# Side-chain changes in a nanobody against a phage ECF sigma factor

A helix-borne phenylalanine, surrounded by both hydrophobic and charged side chains, marked the site studied here. The target was an ECF sigma factor, or possibly one domain of it, from an unclassified Caudoviricetes phage, and the binder was a 122-residue nanobody. All structures were computer models, and all binding effects were predicted from them rather than measured.

Target sequence: MDRGLIKYFWDCGDSQIIEFAMIRARLNRREKEAVSLLLDECYTQEKAAEVMDISVRNVQKIWYSAADKLLSIPWVVAYAKELKNK

Starting nanobody: QVQLQESGGGLVQAGGSLRLSCAASGNIPIFDLMGWYRQAPGKERELVAGIDDEDATLYADSVKGRFTISRDNAKNTVYLQMNSLKPEDTAVYYCAVGSGYEFFFPSRLGYWGQGTQVTVSS

This is the structural model for those sequences.
Amino acid sequence: MDRGLIKYFWDCGDSQIIEFAMIRARLNRREKEAVSLLLDECYTQEKAAEVMDISVRNVQKIWYSAADKLLSIPWVVAYAKELKNK
Amino acid sequence: QVQLQESGGGLVQAGGSLRLSCAASGNIPIFDLMGWYRQAPGKERELVAGIDDEDATLYADSVKGRFTISRDNAKNTVYLQMNSLKPEDTAVYYCAVGSGYEFFFPSRLGYWGQGTQVTVSS
């Protein structure tokens, strides 16, 4: 599983597409917070951990869970690959 | 070949309700997303609501809390319950079906209904 694809998907810049993907992936509150801090605000995992008041290891676990959920959706993967190849 | 048939449009007073239906027929592959676009005079076609094959739903901000999308998989039919209608909701409503993310790009969609007029008078 190539978690790097999520960055290409997120950089599409379309908030409706991203919102629907998060709903379809059923991200929980912590997962939505982590992806926002890491991908929208472009924080390091250390800064995100500080904001979320949890360990860096927990930020990484939450990020992996969120990324894996999003990449389980076939059309997310397909769109990410299209964007990567442009 | 896929056909989409909308029904349920009409004239209604502000504050009223309408329920739109869209039945899909023909040689239909299983679609990831179905939903509704609308186009008011002089405006671009805009997404109103979408629903996928696992009942995840998305709404335009202008209709959240007033409109509800649902589907009946056995009938290949999607519904739009429109409550608390406003004159600004006046538009032709189009049923749309798309494979994955292409649903969000009207220029890529191959399957549209013919449209049903919704008119909300003040």
């Amino acid at each position: 599983m190539d978690r790097g694809l999520i960055k290409y998907f997120w950089d599409c810049g379309d908030s409706q597409i991203i919102e629907f993907a998060m709903i379809r992936a059923r991200l929980n509150r912590r997962e939505k917070e982590a992806v926002s801090l890491l991908l929208d605000e472009c924080y390091t995992q250390e800064k995100a951990a500080e904001v979320m008041d949890i360990s860096v290891r927990n930020v990484q676990k939450i990020w992996y869970s969120a990324a894996d959920k999003l990449l389980s959706i076939p059309w997310v993967v397909a769109y990410a690959k299209e964007l990567k190849n442009k | 070949q896929v056909q989409l048939q909308e029904s349920g449009g009409g004239l209604v007073q502000a504050g009223g309700s309408l329920r739109l239906s869209c039945a899909a027929s023909g040689n239909i592959p299983i679609f990831d997303l179905m939903g509704w676009y609308r186009q008011a005079p002089g405006k671009e076609r805009e997404l109103v609501a979408g629903i996928d094959d696992e009942d995840a739903t998305l709404y335009a901000d202008s209709v959240k809390g007033r409109f509800t999308i649902s589907r009946d998989n056995a009938k290949n039919t999607v519904y739009l319950q429109m409550n608390s209608l406003k004159p600004e909701d006046t538009a032709v409503y189009y049923c749309a079906v798309g494979s994955g993310y292409e649903f969000f790009f009207p220029s890529r969609l191959g399957y549209w209904g013919q449209g049903t007029q919704v008119t909300v008078s003040s």

Numbering runs sequentially along each chain, not by an antibody scheme. Every change was made to the nanobody, and each candidate was built on and compared with the running best.

## 1. L33I

L33, in CDR1, packed against the target's phenylalanine, F20. For binding, L33I was predicted to be superior to the starting design, and it became the running best. Isoleucine kept the same contact. Its earlier branching may have fitted the ring better, though the contacts did not explain the gain.

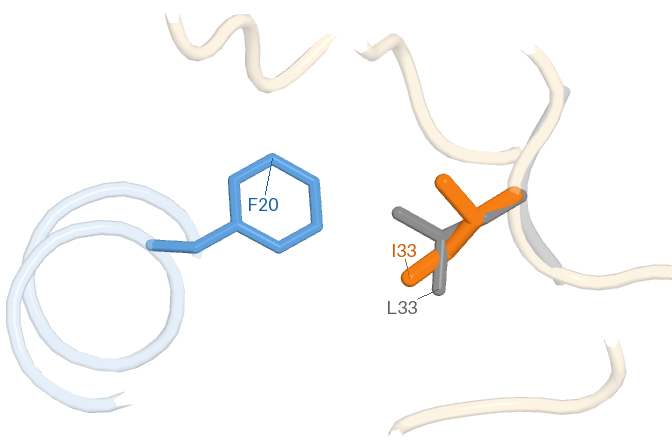
L33I beside target F20, with the old side chain gray, the new one orange and target residues blue. In every panel, a dashed line is a polar contact in that particular model; the discussion ignores those that don't recur across predictions.

## 2. Y101M and F105W

In CDR3, Y101 lay against target W75, A78, Y79 and E82 and hydrogen-bonded to E82, while F105 touched target I17 and Y79. The pair was a large loss for predicted binding and was dropped. No reliable complex emerged. Losing the ring at 101 or crowding position 105 could each have been responsible.

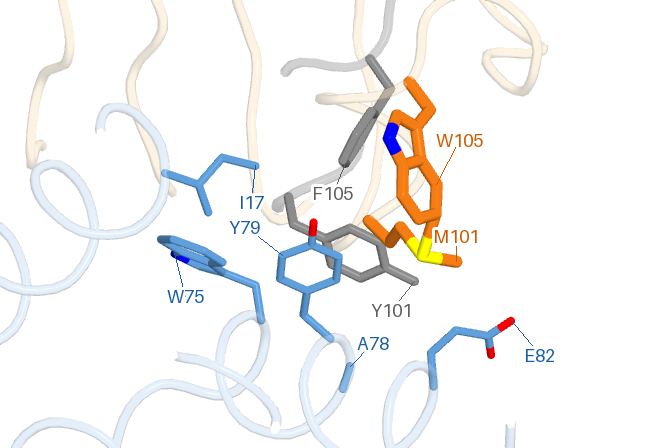
Y101M and F105W with target I17, W75, A78, Y79 and E82.

## 3. I33W

I33 rested on target F20. As a variant of the running best, I33W was predicted to be a far weaker binder, and isoleucine stayed. The nanobody could not be placed with confidence, which suggested that a space suited to leucine or isoleucine had no room for an indole.

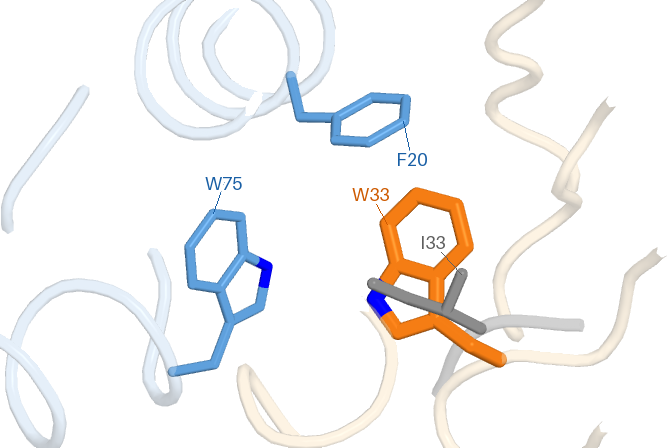
I33W with target F20 and W75.

## 4. E54F

E54, in CDR2, lay alongside target R24. The E54F variant's predicted affinity was maintained, and the change was not adopted. Phenylalanine also rested on R24, whose long side chain could presumably accommodate either an acid or a ring.

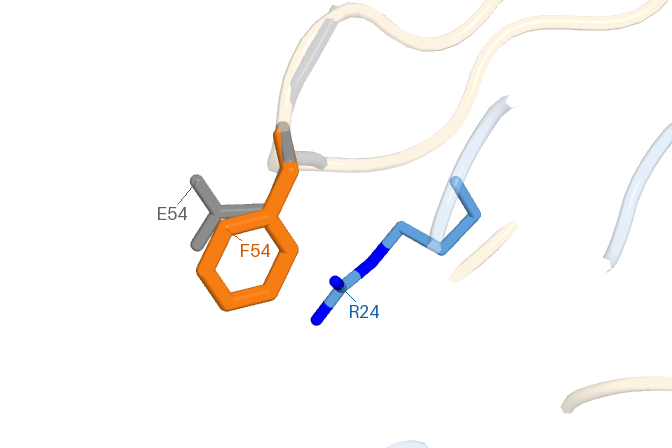
E54F beside target R24.

## 5. F31E

F31, in CDR1, had no consistent contact with the target. F31E left predicted binding on par with the running best, which was retained. The glutamate reached target P74, but that contact apparently added little by itself.

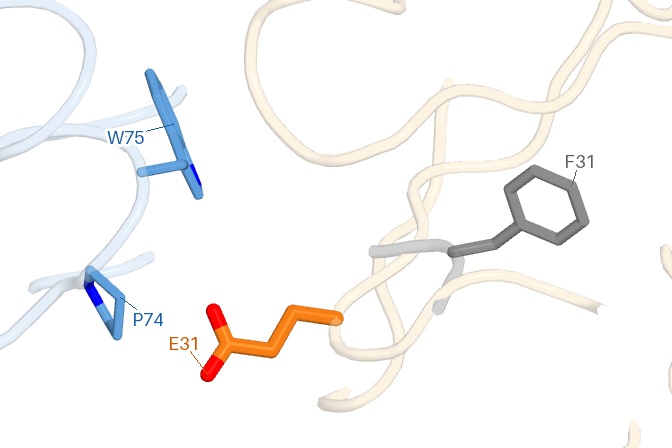
F31E with target P74 and W75, the old binder overlaid on the new pose.

## 6. R108Q

R108, in CDR3, formed a salt bridge with target E82. In the models, R108Q was a loss for binding, so arginine stayed. Glutamine made no lasting contact, probably because it was shorter and lacked the positive charge that paired with the glutamate.

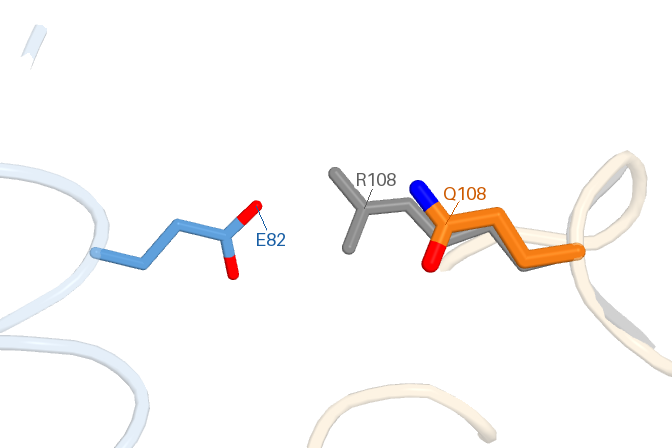
R108Q near target E82.

## 7. F31E, F105I and S107D

Neither F31 nor the CDR3 residue S107 touched the target consistently, whereas F105 contacted target I17 and Y79. The triple variant was predicted to be a stronger binder and became the running best.

E31 reached target P74, I105 kept only I17, and D107 made no stable contact. Framework L47 gained target Q16, while Y101 stopped packing against target A78 and E82. A smaller side chain at 105 may have let the nanobody settle differently. F31E alone had been neutral, but no single change could be credited.

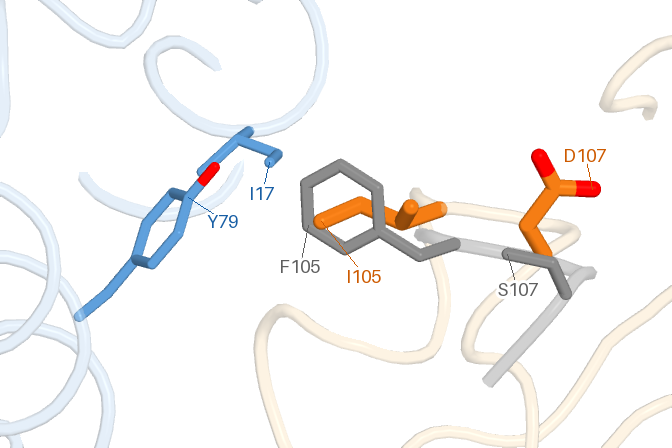
F105I and S107D with target I17 and Y79.

## 8. G100V

G100, in CDR3, only grazed target W75. The G100V variant's predicted affinity decreased sharply, and glycine was kept. Modelling gave no trustworthy binding pose. Valine may have collided with the target or prevented a backbone shape that glycine allowed.

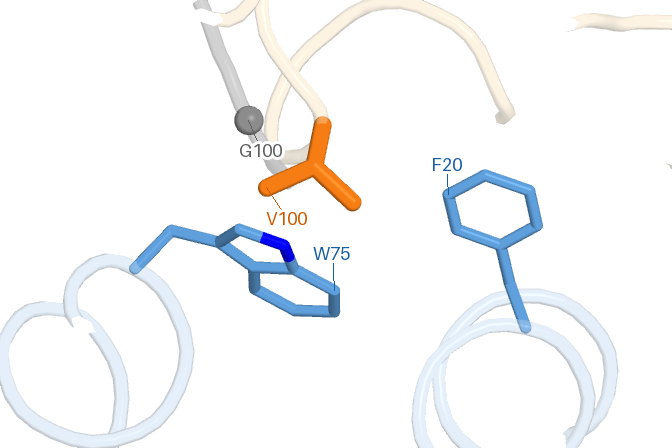
G100V with target F20 and W75.

## 9. T57A and Y101F

T57, in CDR2, brushed target F20 and I23. Y101 packed against target I17, W75 and Y79 and hydrogen-bonded to E82. Together, the changes made the nanobody superior in predicted binding, and both were carried forward.

A57 remained marginal, but neighboring A56 gained target I23. F101 kept the hydrophobic contacts without the hydrogen bond, so the hydroxyl appeared dispensable. Either the trimming at 57 or the less polar ring could have supplied the gain.

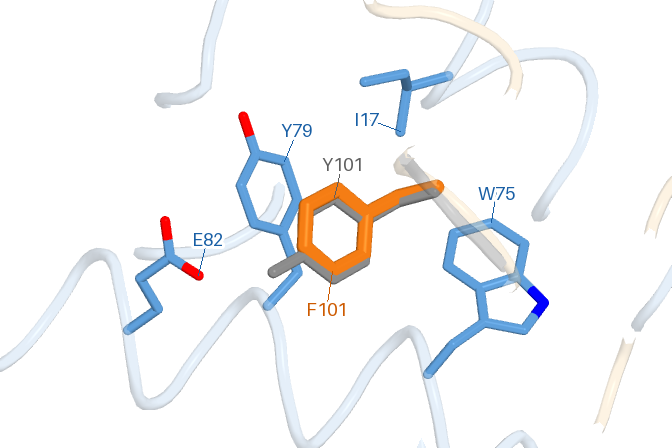
Y101F with target I17, W75, Y79 and E82.

## 10. E54F

In the new running best, E54 packed against target R24, formed a salt bridge with it, and made a backbone hydrogen bond with target loop residue R26. E54F was essentially neutral for predicted binding and was set aside. Only the packing on R24 survived; contact between the ring and the arginine may have offset the lost polar interactions.

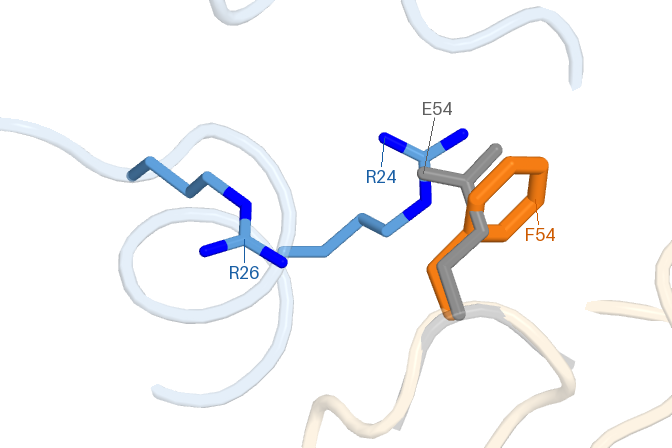
E54F with target R24 and R26.

## 11. S99P

S99, in CDR3, made no regular contact with the target. S99P was predicted to be a weaker binder and was discarded. Proline made no such contact either, and E54 lost its packing against target R24. The effect was probably indirect, with proline constraining the loop and shifting the fit.

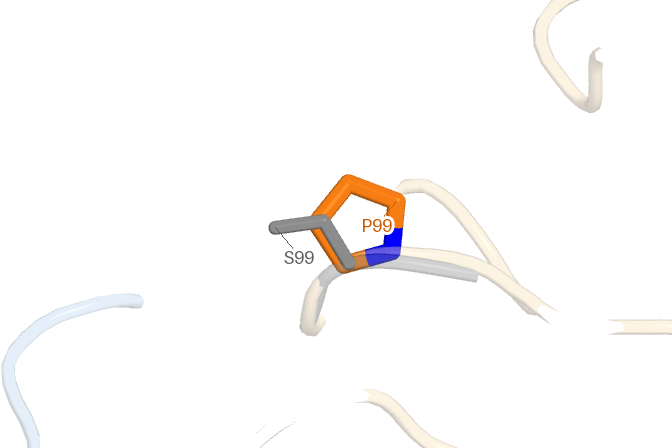
S99P, with no target residue close enough to be drawn.

## 12. E54F and D55G

E54 engaged target R24 and R26, while its neighbor D55 had no stable partner on the target. The double variant's predicted affinity was maintained, and the running best stood. F54 kept only the packing on R24, and G55 gained nothing. Since E54F alone was also neutral, D55 seemed to contribute little.

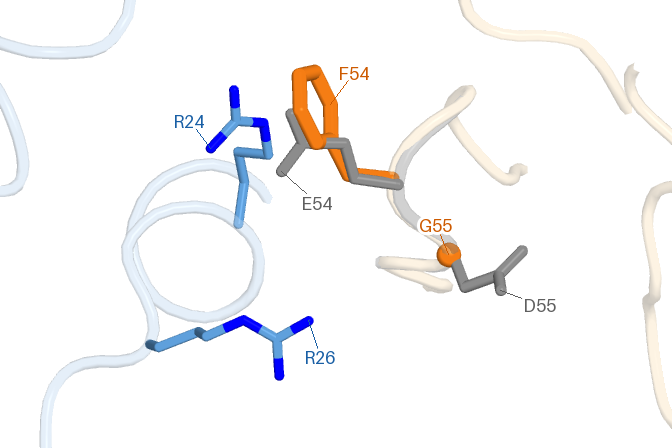
E54F and D55G with target R24 and R26.

## 13. L58N

L58, in CDR2, lay across target Q16, E19 and F20. L58N was inferior to the running best in predicted binding and was not kept. Asparagine touched target E19, F20 and I23 but no longer Q16, and F101 lost target I17. A polar amide was probably a poorer cover for the F20 ring than leucine.

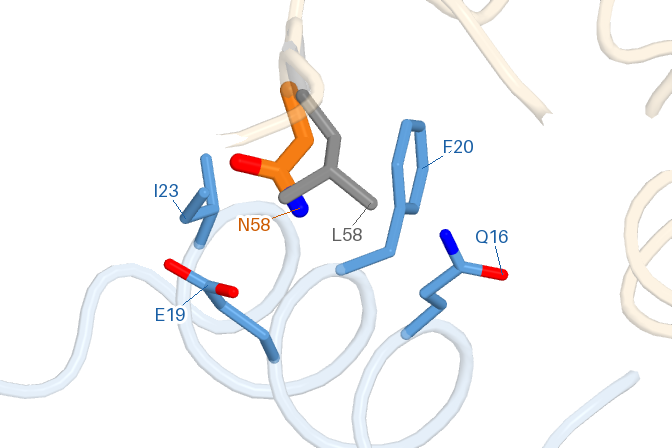
L58N with target Q16, E19, F20 and I23.

## 14. E54F and G98A

E54 contacted target R24 and R26, whereas G98, in CDR3, had no persistent target contact. The combination came out as a loss for predicted binding and was dropped.

F54 lost the salt bridge but retained the R24 packing and the backbone bond with R26. A98 stayed clear of the target, and E31 lost its packing on target W75. Because E54F alone was neutral on this background, G98A was the likelier cause, perhaps through a methyl group disturbing the loops.

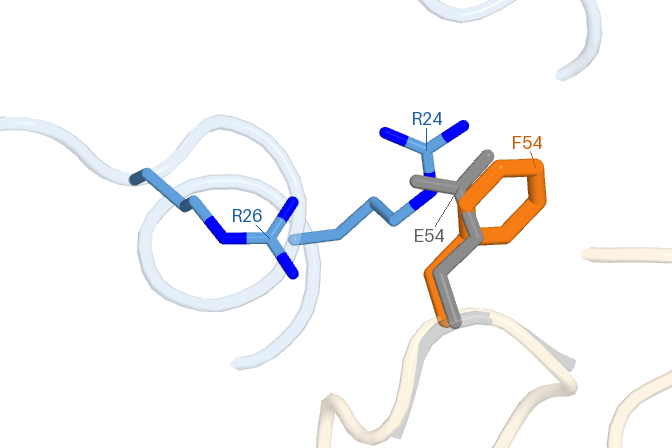
E54F with target R24 and R26.

## 15. D52L

D52, in CDR2, packed against target F20 and formed a salt bridge with target R24. D52L was predicted to bind more weakly, so aspartate stayed. Leucine kept F20 but could not pair with R24, and E31 lost its contacts with target P74 and W75. The charge pair may have helped position the neighboring loop as well.

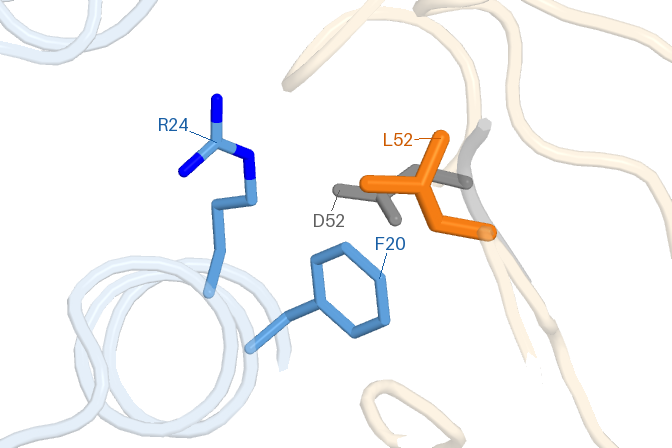
D52L with target F20 and R24.

## 16. L109V

L109, in CDR3, did not engage the target consistently. The L109V variant's predicted affinity was maintained, and leucine was retained. Valine also stayed out of the interface, which probably explained why this conservative change mattered little.

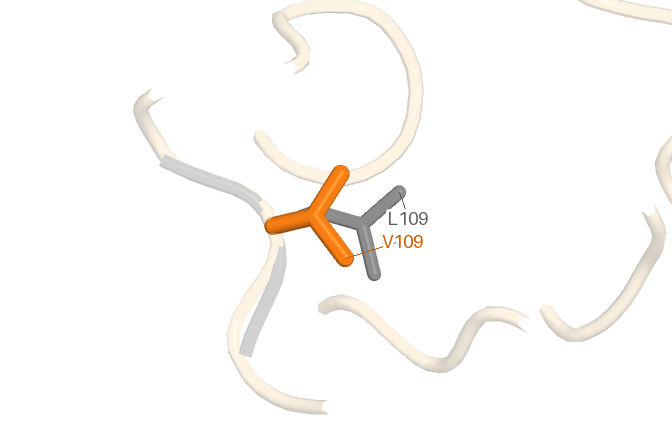
L109V, with no target residue close enough to be drawn.

## Final design and preferences of the site

The overall best was candidate 9, carrying F31E, L33I, T57A, Y101F, F105I and S107D. Its interface was modelled with confidence, and its predicted binding was far better than that of the starting design.

Final nanobody: QVQLQESGGGLVQAGGSLRLSCAASGNIPIEDIMGWYRQAPGKERELVAGIDDEDAALYADSVKGRFTISRDNAKNTVYLQMNSLKPEDTAVYYCAVGSGFEFFIPDRLGYWGQGTQVTVSS

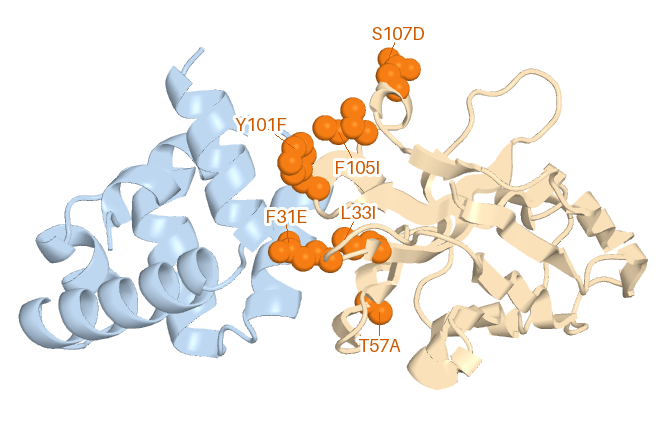
The whole final complex, with the target pale blue, the binder pale orange and side chains that differ from the start as orange spheres.

The predictions favored a close, largely hydrophobic fit around target F20, supplied by binder I33, A56, L58 and F104. Position 33 suited isoleucine best of the residues tried, and position 58 preferred leucine to a polar amide. In the best design, a ring at binder 101 covered target I17, W75 and Y79, isoleucine at 105 touched I17, and E31 packed against P74 and W75 while hydrogen-bonding to the W75 backbone. These last choices were adopted only in combinations.

Around that core, the models favored complementary charges: an acid at binder 52 for target R24, and arginine at binder 108 for target E82. Framework K64 also paired with target E19 but was never varied. Binder positions 54, 55 and 109 tolerated the changes tried.

The predictions argued against tryptophan at binder 33, methionine at 101 combined with tryptophan at 105, and removal of the charge at 52 or 108. They also favored leaving the binder's G98, S99 and G100 stretch intact, since added bulk or rigidity there accompanied weaker predicted binding even though it scarcely touched the target.